Substitutions in a nanobody modelled against a Leptospira DUF167 protein

The target was a DUF167 domain-containing protein from Leptospira, possibly represented by just one domain. The site comprised its N-terminal strand, the region around a glutamate-bearing loop, part of a helix and the C-terminal end. All structures and binding effects are model predictions and may differ from what experiments would show.

Target sequence: MILSIHAKPNSKKPGIEKLTETEWVVRIKSLPVEGKANEELIQRIADELGTSPSKVQILQGGTGKKKKILIDI

Starting nanobody (VHH) sequence: QVQLQESGGGLVQAGGSLRLSCAASGSISSFTQLGWYRQAPGKLRELVAAINSAGETGYADSVKGRFTISRDNAKNTVYLQMNSLKAEDTAVYYCNAVLLRGRRITQYWGQGTQVTVSS

A model of the two together, with the target as the first chain:
């Protein structure tokens, strides 16, 4: 499953807002330190969809705010 | 319930081209994602290509630049154009449709169509 994710790091109010079925805003606690922000993002998406982090992959935008995410469901 | 039916598989020489079609019994415009998977004998089923409701596409690394997914919502059909085929592309190809509502994921699968690439 392909999602377009706008990640907002360093958030005091983490959570997921679904603009459309395939376009989400994901607020995460982690600072925008590469790796940690992506790990939290992956975990939050996996939890929302009831799947494991190992099935969530960042296809594009690994260092940017806007990301294309592939979920193997 | 939506039914998916693949067609267009067959035997083709390496370097050749083939177009797969997947006809749906209902509207495809409402699905979150449409895609193609494949499974070779003795291997796990793998994602080949996907297109979501926003028109974003994704491809397995092994097929990038050679395969193109597309859809025709008016005909309720999704396509896989396969160019520059290799022996490694030999597999049963499955059409897949995904509906996401909140946290609920519903999937529909076709019966599969065989693609055999001879060298």
């Amino acid at each position: 499953m392909i999602l377009s994710i706008h990640a907002k790091p360093n958030s005091k109010k983490p959570g997921i807002e679904k603009l459309t079925e395939t376009e989400w805003v994901v607020r995460i606690k982690s600072l925008p330190v590469e790796g940690k922000a992506n790990e939290e993002l992956i975990q939050r998406i996996a939890d929302e969809l009831g799947t494991s982090p190992s099935k969530v992959q960042i296809l594009q935008g690994g260092t940017g705010k806007k990301k294309k995410i592939l979920i193997d469901i | 319930q939506v039914q998916l039916q693949e067609s267009g598989g067959g035997l083709v020489q390496a370097g050749g081209s083939l177009r797969l079609s997947c006809a749906a019994s209902g509207s495809i415009s409402s699905f979150t994602q449409l895609g193609w998977y494949r499974q070779a004998p003795g291997k796990l089923r793998e994602l080949v290509a996907a297109i979501n409701s926003a028109g974003e596409t994704g491809y397995a690394d092994s097929v990038k630049g050679r395969f193109t997914i597309s859809r025709d919502n008016a005909k309720n059909t999704v396509y896989l154009q396969m160019n520059s085929l290799k022996a490694e592309d030999t597999a049963v190809y499955y059409c897949n449709a995904v509906l996401l509502r909140g946290r609920r994921i519903t999937q529909y699968w076709g019966q599969g169509t065989q693609v055999t690439v001879s060298s």

Residues are numbered sequentially along each chain, without an antibody numbering scheme. All substitutions were in the binder. Each design was built from and compared with the incumbent, the best design up to that point, initially the starting nanobody.

Design 1. The predicted effect of p.Thr32Ser + p.Gln107Asn was unfavorable for binding. Binder Thr32 in CDR1 had hydrogen-bonded to target Glu21, while Gln107 in CDR3 had packed against target Ile73 and hydrogen-bonded to its backbone. Both replacements were shorter by a carbon but kept their polar groups. No reliable pose emerged, and their contributions could not be separated.

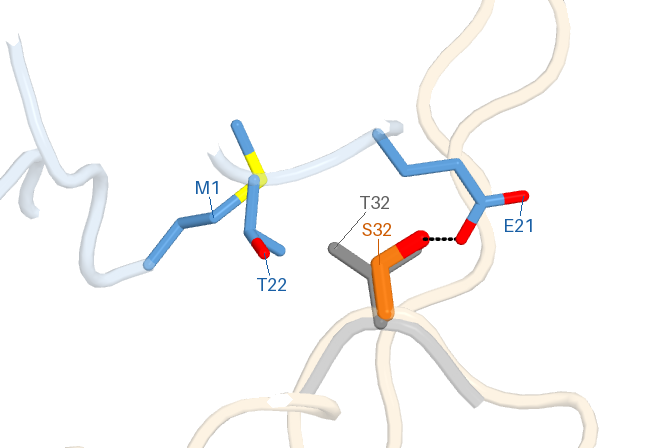
Close-up of p.Thr32Ser near target Met1, Glu21 and Thr22, with the old side chain gray, the new one orange and target residues blue. The close-ups each come from a single predicted structure, whose polar contacts are dashed; a bond that most other predictions lack is treated as absent in the text.

Design 2. Predicted affinity for the target after p.Val98Tyr was reduced. Binder Val98 in CDR3 had made a nonpolar contact with target Ile73. The tyrosine variant could not be placed with confidence, possibly because its ring needed more room than the target's C-terminus allowed.

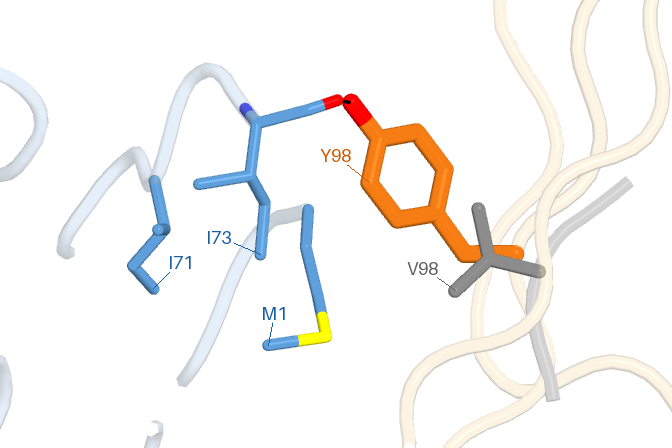
Close-up of p.Val98Tyr with target Met1, Ile71 and Ile73.

Design 3. The computed binding call for p.Gln33Phe + p.Leu100Val was a large gain, and this design became the incumbent. In CDR1, Gln33 had packed against target Met1 and hydrogen-bonded to the backbone of Met1 and Ile2. Phe33 gave up those bonds and packed against target Met1, Leu3 and Thr22, a largely nonpolar patch plausibly suited to an aromatic ring. In CDR3, Leu100 had contacted target Met1 and Leu49, whereas Val100 lay against Glu21.

The pose also shifted. Binder Thr32 gained packing against target Glu21, and framework Tyr37 and Leu47 formed backbone-mediated hydrogen bonds with target Ile73 and Asp72, respectively. CDR3 lost the packing of Val98 against target Ile73 and the hydrogen bonds from Gly102 to target Lys18 and from Arg103 to target Glu48. Neither substitution could be credited alone.

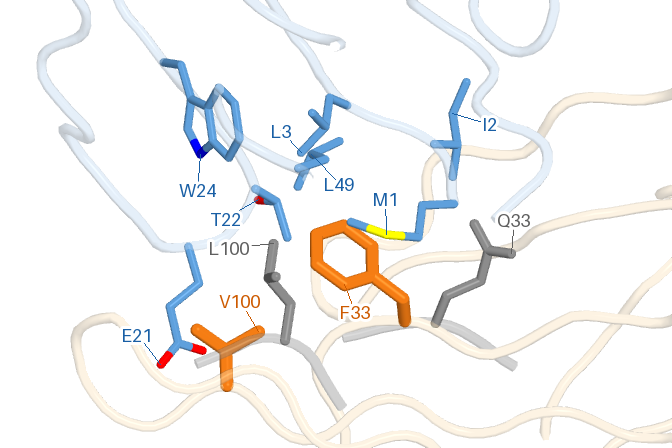
Close-up of p.Gln33Phe + p.Leu100Val with target Met1, Ile2, Leu3, Glu21, Thr22, Trp24 and Leu49.

Design 4. The modelled effect of p.Ala50Ile was strongly unfavorable for binding. Binder Ala50 in CDR2 had rested against target Met1 and Ile2. Isoleucine preserved the nonpolar character but yielded no dependable pose, suggesting that there was space for little more than a methyl group.

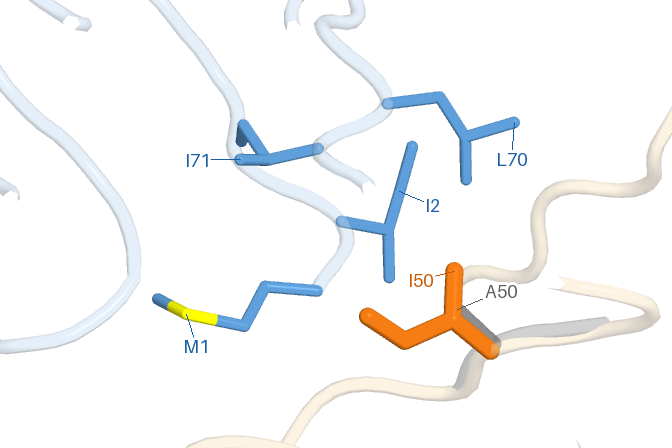
Close-up of p.Ala50Ile, overlaid on the earlier pose, with target Met1, Ile2, Leu70 and Ile71.

Design 5. Expected affinity after p.Ser53Asp was sharply reduced. Binder Ser53 in CDR2 had only grazed target Thr22, and the variant's position on the target was uncertain. An added negative charge near the loop bearing target Glu21 may have been repulsive, although the contacts did not establish this.

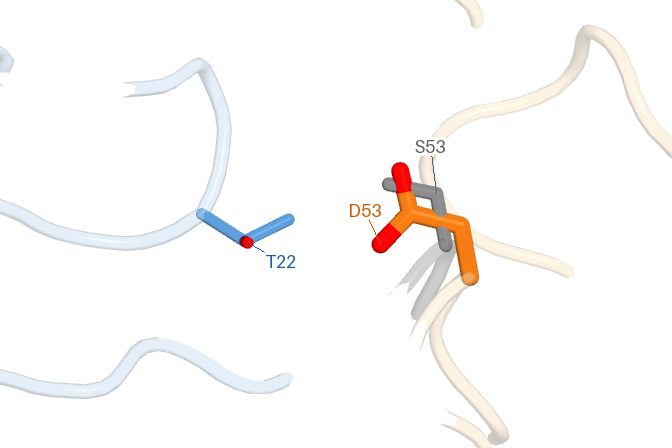
Close-up of p.Ser53Asp with target Thr22.

Design 6. The predicted binding call for p.Glu56His was a large loss. Binder Glu56 in CDR2 had lightly touched target Ile2, Leu3, Ser4, Thr22 and Lys68. Histidine gave no convincing complex, perhaps because it removed a negative charge that complemented the lysine.

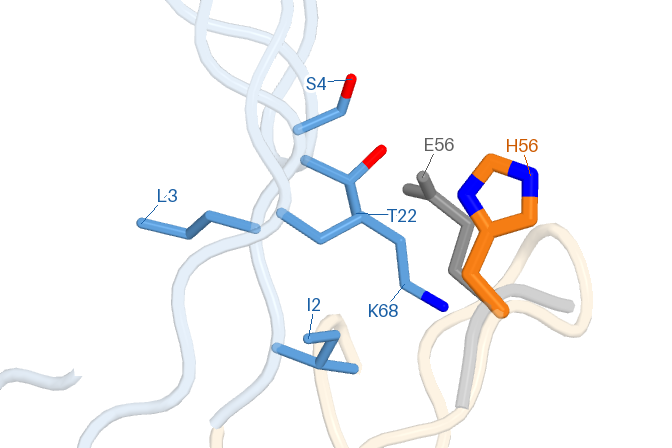
Close-up of p.Glu56His, overlaid on the earlier pose, with target Ile2, Leu3, Ser4, Thr22 and Lys68.

Design 7. The computed effect of p.Thr32Asn + p.Tyr59Gly was highly unfavorable for binding. Binder Thr32 had both hydrogen-bonded to and packed against target Glu21, while Tyr59 in CDR2 had brushed target Leu59 and Leu70. No pose could be trusted afterward. Either an altered fit to the glutamate or a loosening of CDR2 by glycine might have been responsible.

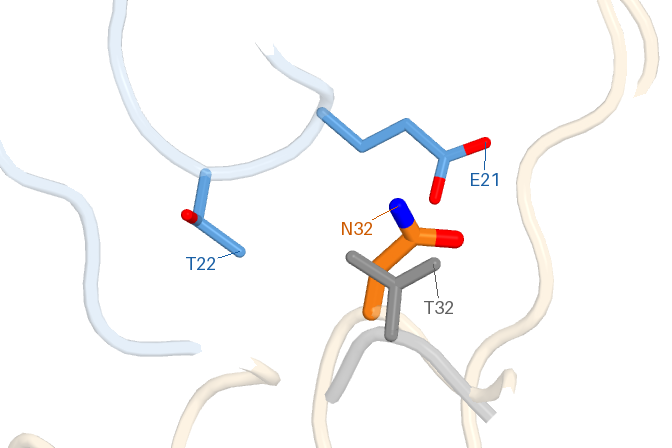
Close-up of p.Thr32Asn, overlaid on the earlier pose, with target Glu21 and Thr22.

Design 8. Modelled affinity after p.Gly58Gln was greatly reduced. Binder Gly58 in CDR2 had made only marginal contact with target Ile2, Leu59 and Leu70. The variant had no well-defined binding mode, so the absence of a side chain may have been what let CDR2 approach these hydrophobic residues.

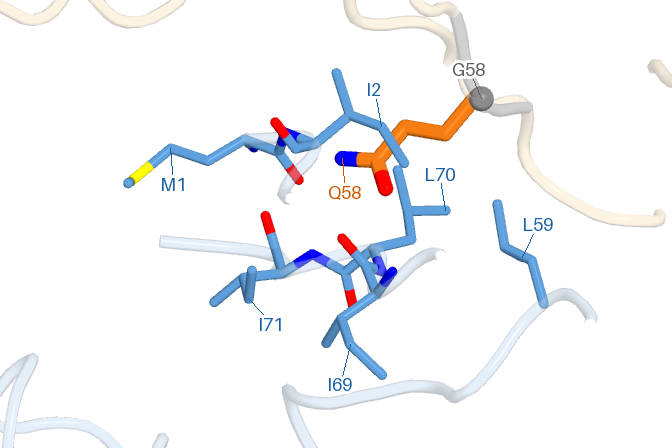
Close-up of p.Gly58Gln, overlaid on the earlier pose, with target Ile2, Leu59, Leu70 and neighboring residues.

Design 9. For p.Val100His, the predicted binding call was a large loss. Binder Val100 had packed against target Glu21. Although histidine can hydrogen-bond to a carboxylate, no reliable pose was found; its rigid, polar ring may have fitted poorly where an aliphatic side chain had sat.

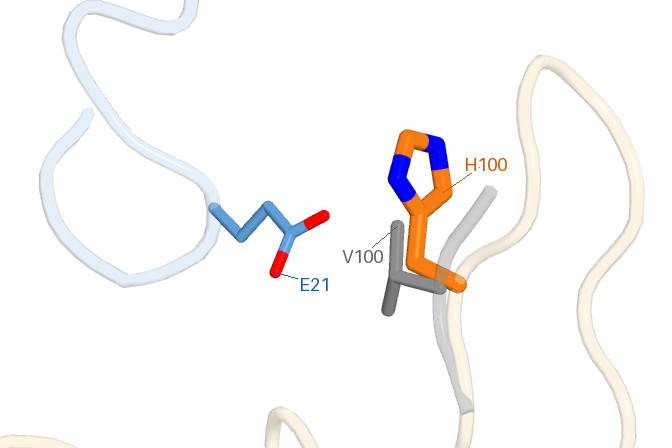
Close-up of p.Val100His, overlaid on the earlier pose, with target Glu21.

Design 10. The expected effect of p.Thr32Gln + p.Ile105Val was strongly unfavorable for binding. The pair lengthened the binder side chain that hydrogen-bonded to target Glu21 and shortened a CDR3 side chain that just reached target Leu49. The complex was not confidently modelled, and neither change could be singled out.

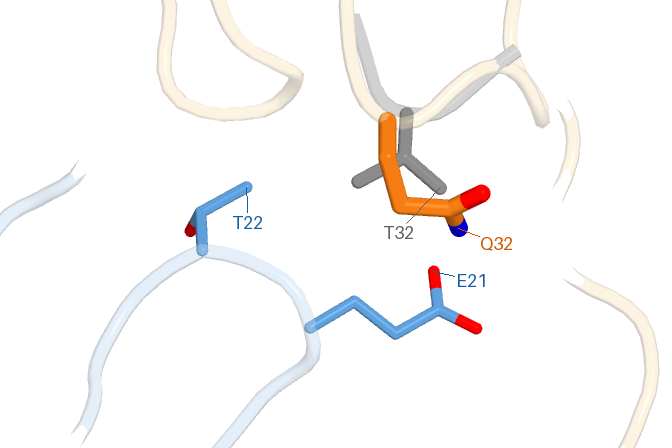
Close-up of p.Thr32Gln, overlaid on the earlier pose, with target Glu21 and Thr22.

Design 11. Predicted affinity after p.Thr32Ser was improved, and the substitution was carried forward. Binder Ser32 kept both the hydrogen bond and the packing against target Glu21. Binder Phe33 replaced Val100 against that glutamate, Val98 regained contact with target Ile73, and the Gly102 backbone again bonded to target Lys18. Removing the methyl group may have let the loops settle differently. The same substitution had appeared in design 1, but with a second change and on another background.

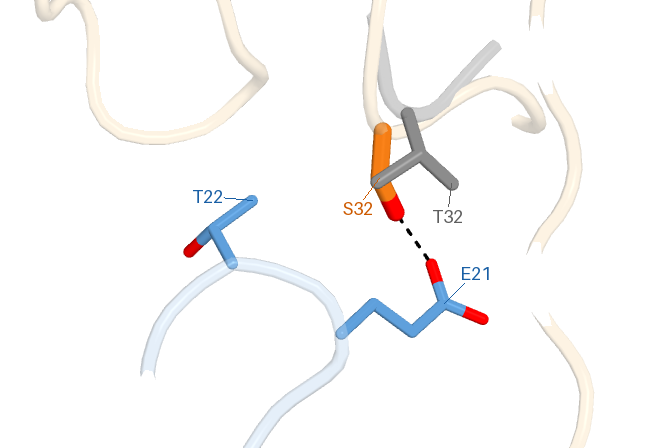
Close-up of p.Thr32Ser with target Glu21 and Thr22.

Design 12. The computed binding call for p.Gln107Asn was essentially no change, and design 11 remained the incumbent. Binder Gln107 had packed against target Ile73, which the shorter asparagine scarcely reached, and binder Val98 also lost contact with that residue. These contacts therefore seemed to contribute little in this pose.

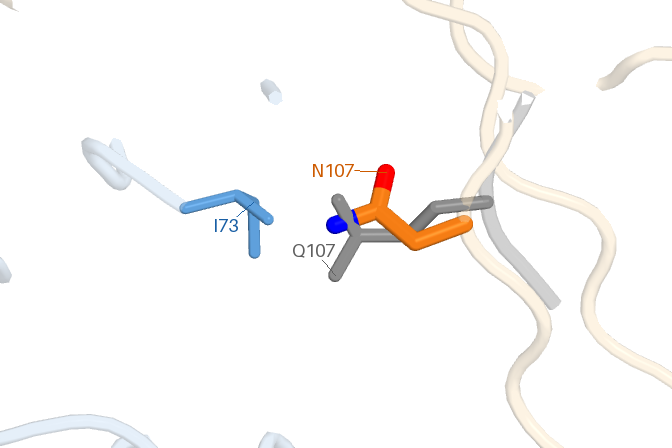
Close-up of p.Gln107Asn with target Ile73.

Design 13. The predicted effect of p.Phe33Met + p.Asn52Gln was highly unfavorable for binding. Binder Phe33 had covered target Met1, Ile2, Leu3, Glu21 and Thr22. Asn52 in CDR2 had packed against target Ile2 and Thr22 and hydrogen-bonded to the Ile2 backbone. No credible pose remained; loss of the flat ring, displacement of the amide, or both could have been the cause.

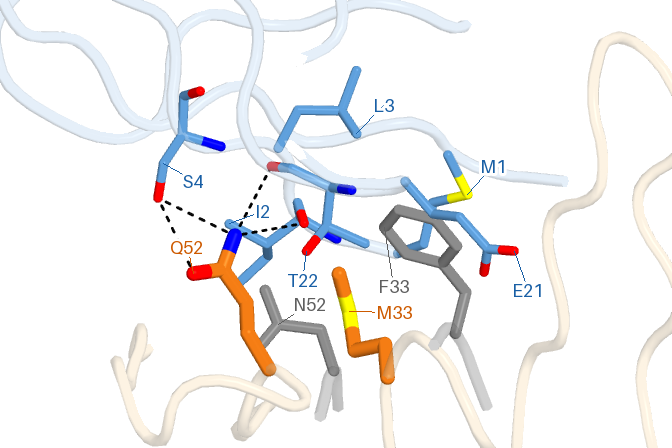
Close-up of p.Phe33Met + p.Asn52Gln with target Met1, Ile2, Leu3, Ser4, Glu21 and Thr22.

Design 14. Modelled affinity after p.Glu56Asp was improved, making this the new incumbent. Binder Glu56 had only skimmed target Ile2, Ser4 and Lys68, whereas Asp56 packed against Ile2 and Lys68 and formed a salt bridge with the lysine. Binder Val98 lost its contact with target Ile73. Taken with design 6, this suggested that the position favored a negative charge, best placed by the shorter side chain.

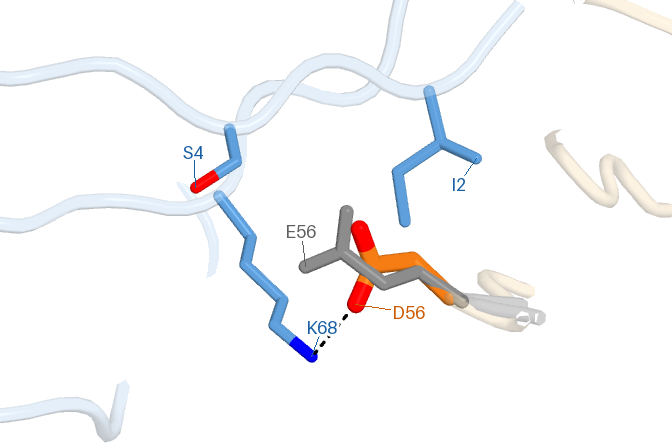
Close-up of p.Glu56Asp with target Ile2, Ser4 and Lys68.

Design 15. The expected binding call for p.Phe33Ala was a large loss. Binder Ala33 still touched target Met1 but no longer reached Ile2, Leu3, Glu21 or Thr22. Renewed packing of binder Val98 against target Ile73 did not compensate. Made alone, this substitution supported a central role for the broad packing surface of Phe33.

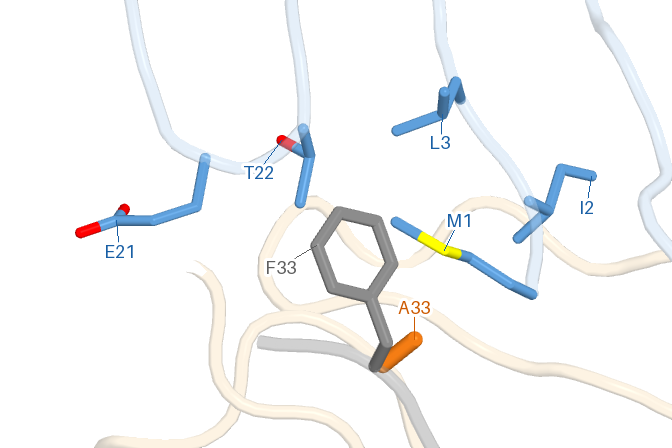
Close-up of p.Phe33Ala with target Met1, Ile2, Leu3, Glu21 and Thr22.

Design 16. The modelled effect of p.Gln107His was unfavorable for binding. Histidine packed against target Ile73 as glutamine had, but target Lys18 lost both its packing with binder Val100 and its hydrogen bond to the Gly102 backbone. The cost may thus have arisen indirectly, through a repositioned CDR3.

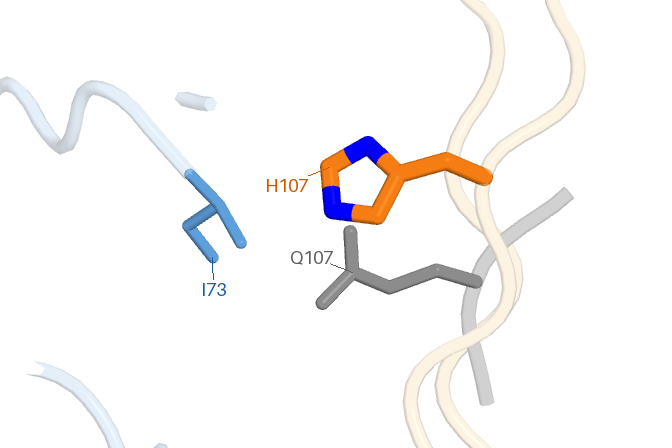
Close-up of p.Gln107His with target Ile73.

Design 17. Computed affinity after p.Ile51Lys was sharply reduced. Binder Ile51 in CDR2 had grazed target Ile2, and lysine made no consistent target contact. A salt bridge between binder Arg101 and target Glu21 also disappeared. This isoleucine usually faces the nanobody core, so a charge there may have disturbed the support for the binding loops.

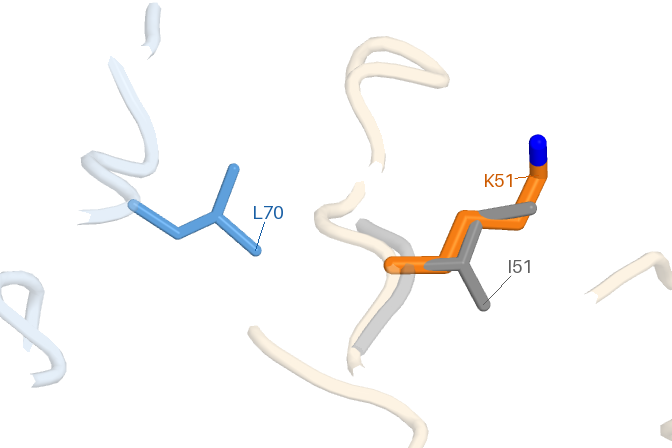
Close-up of p.Ile51Lys, with the earlier binder overlaid on the new pose, showing target Leu70.

Design 18. The predicted binding call for p.Ser32Arg was a large loss. Binder Ser32 had packed against and hydrogen-bonded to target Glu21. Arginine offered a complementary charge, yet produced no reliable pose. Binder Arg101 had already paired with that glutamate, and a second arginine may have competed with it.

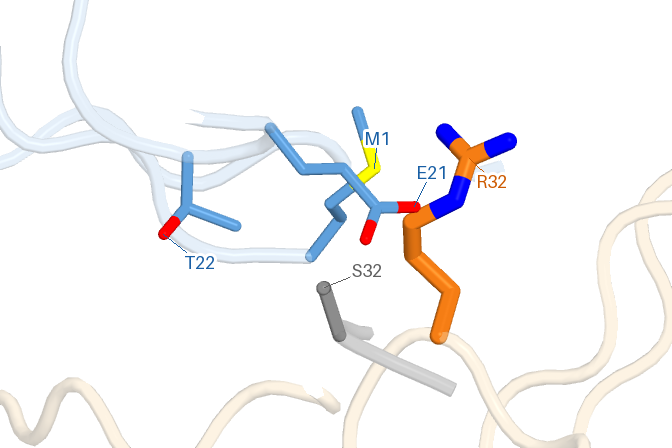
Close-up of p.Ser32Arg with target Met1, Glu21 and Thr22.

Design 19. The computed effect of p.Ser32Phe was approximately neutral for binding, and the incumbent was retained. Binder Phe32 packed against target Glu21 without the hydrogen bond. The Arg101 salt bridge to that glutamate and the Val100 contact with target Lys18 were also lost. Ring packing may have offset these losses, and bulk alone seemed unlikely to explain the arginine result.

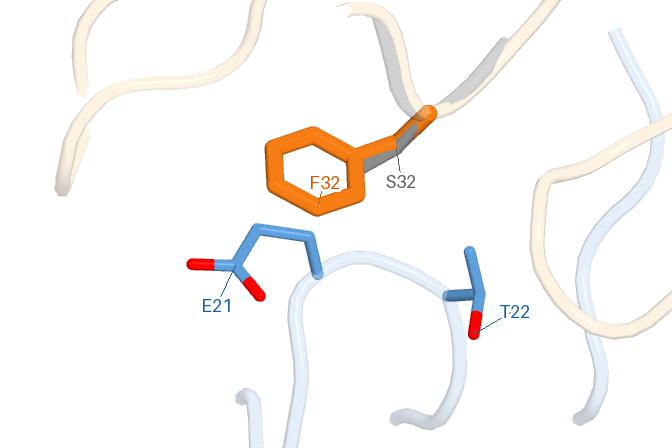
Close-up of p.Ser32Phe with target Glu21 and Thr22.

The best overall was design 14, carrying p.Thr32Ser + p.Gln33Phe + p.Glu56Asp + p.Leu100Val. It was predicted to bind far better than the starting nanobody, with moderate confidence in the modelled interface.

Final sequence: QVQLQESGGGLVQAGGSLRLSCAASGSISSFSFLGWYRQAPGKLRELVAAINSAGDTGYADSVKGRFTISRDNAKNTVYLQMNSLKAEDTAVYYCNAVLVRGRRITQYWGQGTQVTVSS

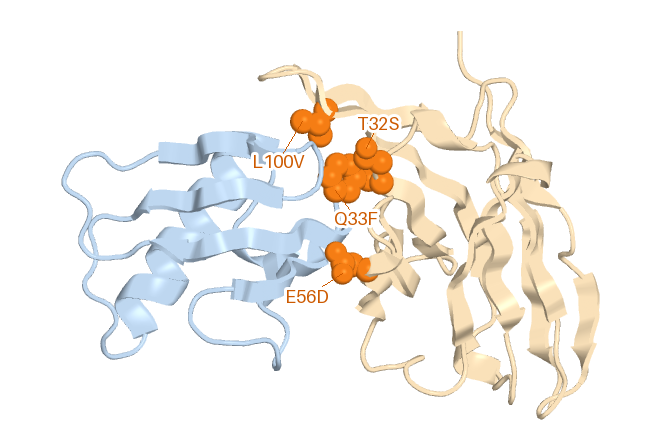
The whole final complex, with the target pale blue, the binder pale orange and side chains that differ from the start as orange spheres.

The predictions favored a binder that covered the target's N-terminal strand with a broad hydrophobic side chain, Phe33, and paired with target Lys68 through a short acidic one, Asp56. Beside the strand, binder Ala50 and Gly58 appeared to need to stay small, while Asn52 bonded to the target Ile2 backbone. Target Glu21 was met by binder Arg101 and Ser32, although phenylalanine did about as well at position 32. Binder Val100 and Gly102 engaged target Lys18, and Ile105 packed against target Leu49. Framework Tyr37 and Leu47, not varied here, held the target's C-terminal end, where binder position 107 accepted glutamine or asparagine.

The predictions disfavored added bulk at binder positions 50, 58 and 98, alanine at 33, and histidine at 56, 100 or 107. They also argued against the new charges of Arg32, Lys51 and Asp53, even where, as for Arg32, an opposite charge on the target lay close by.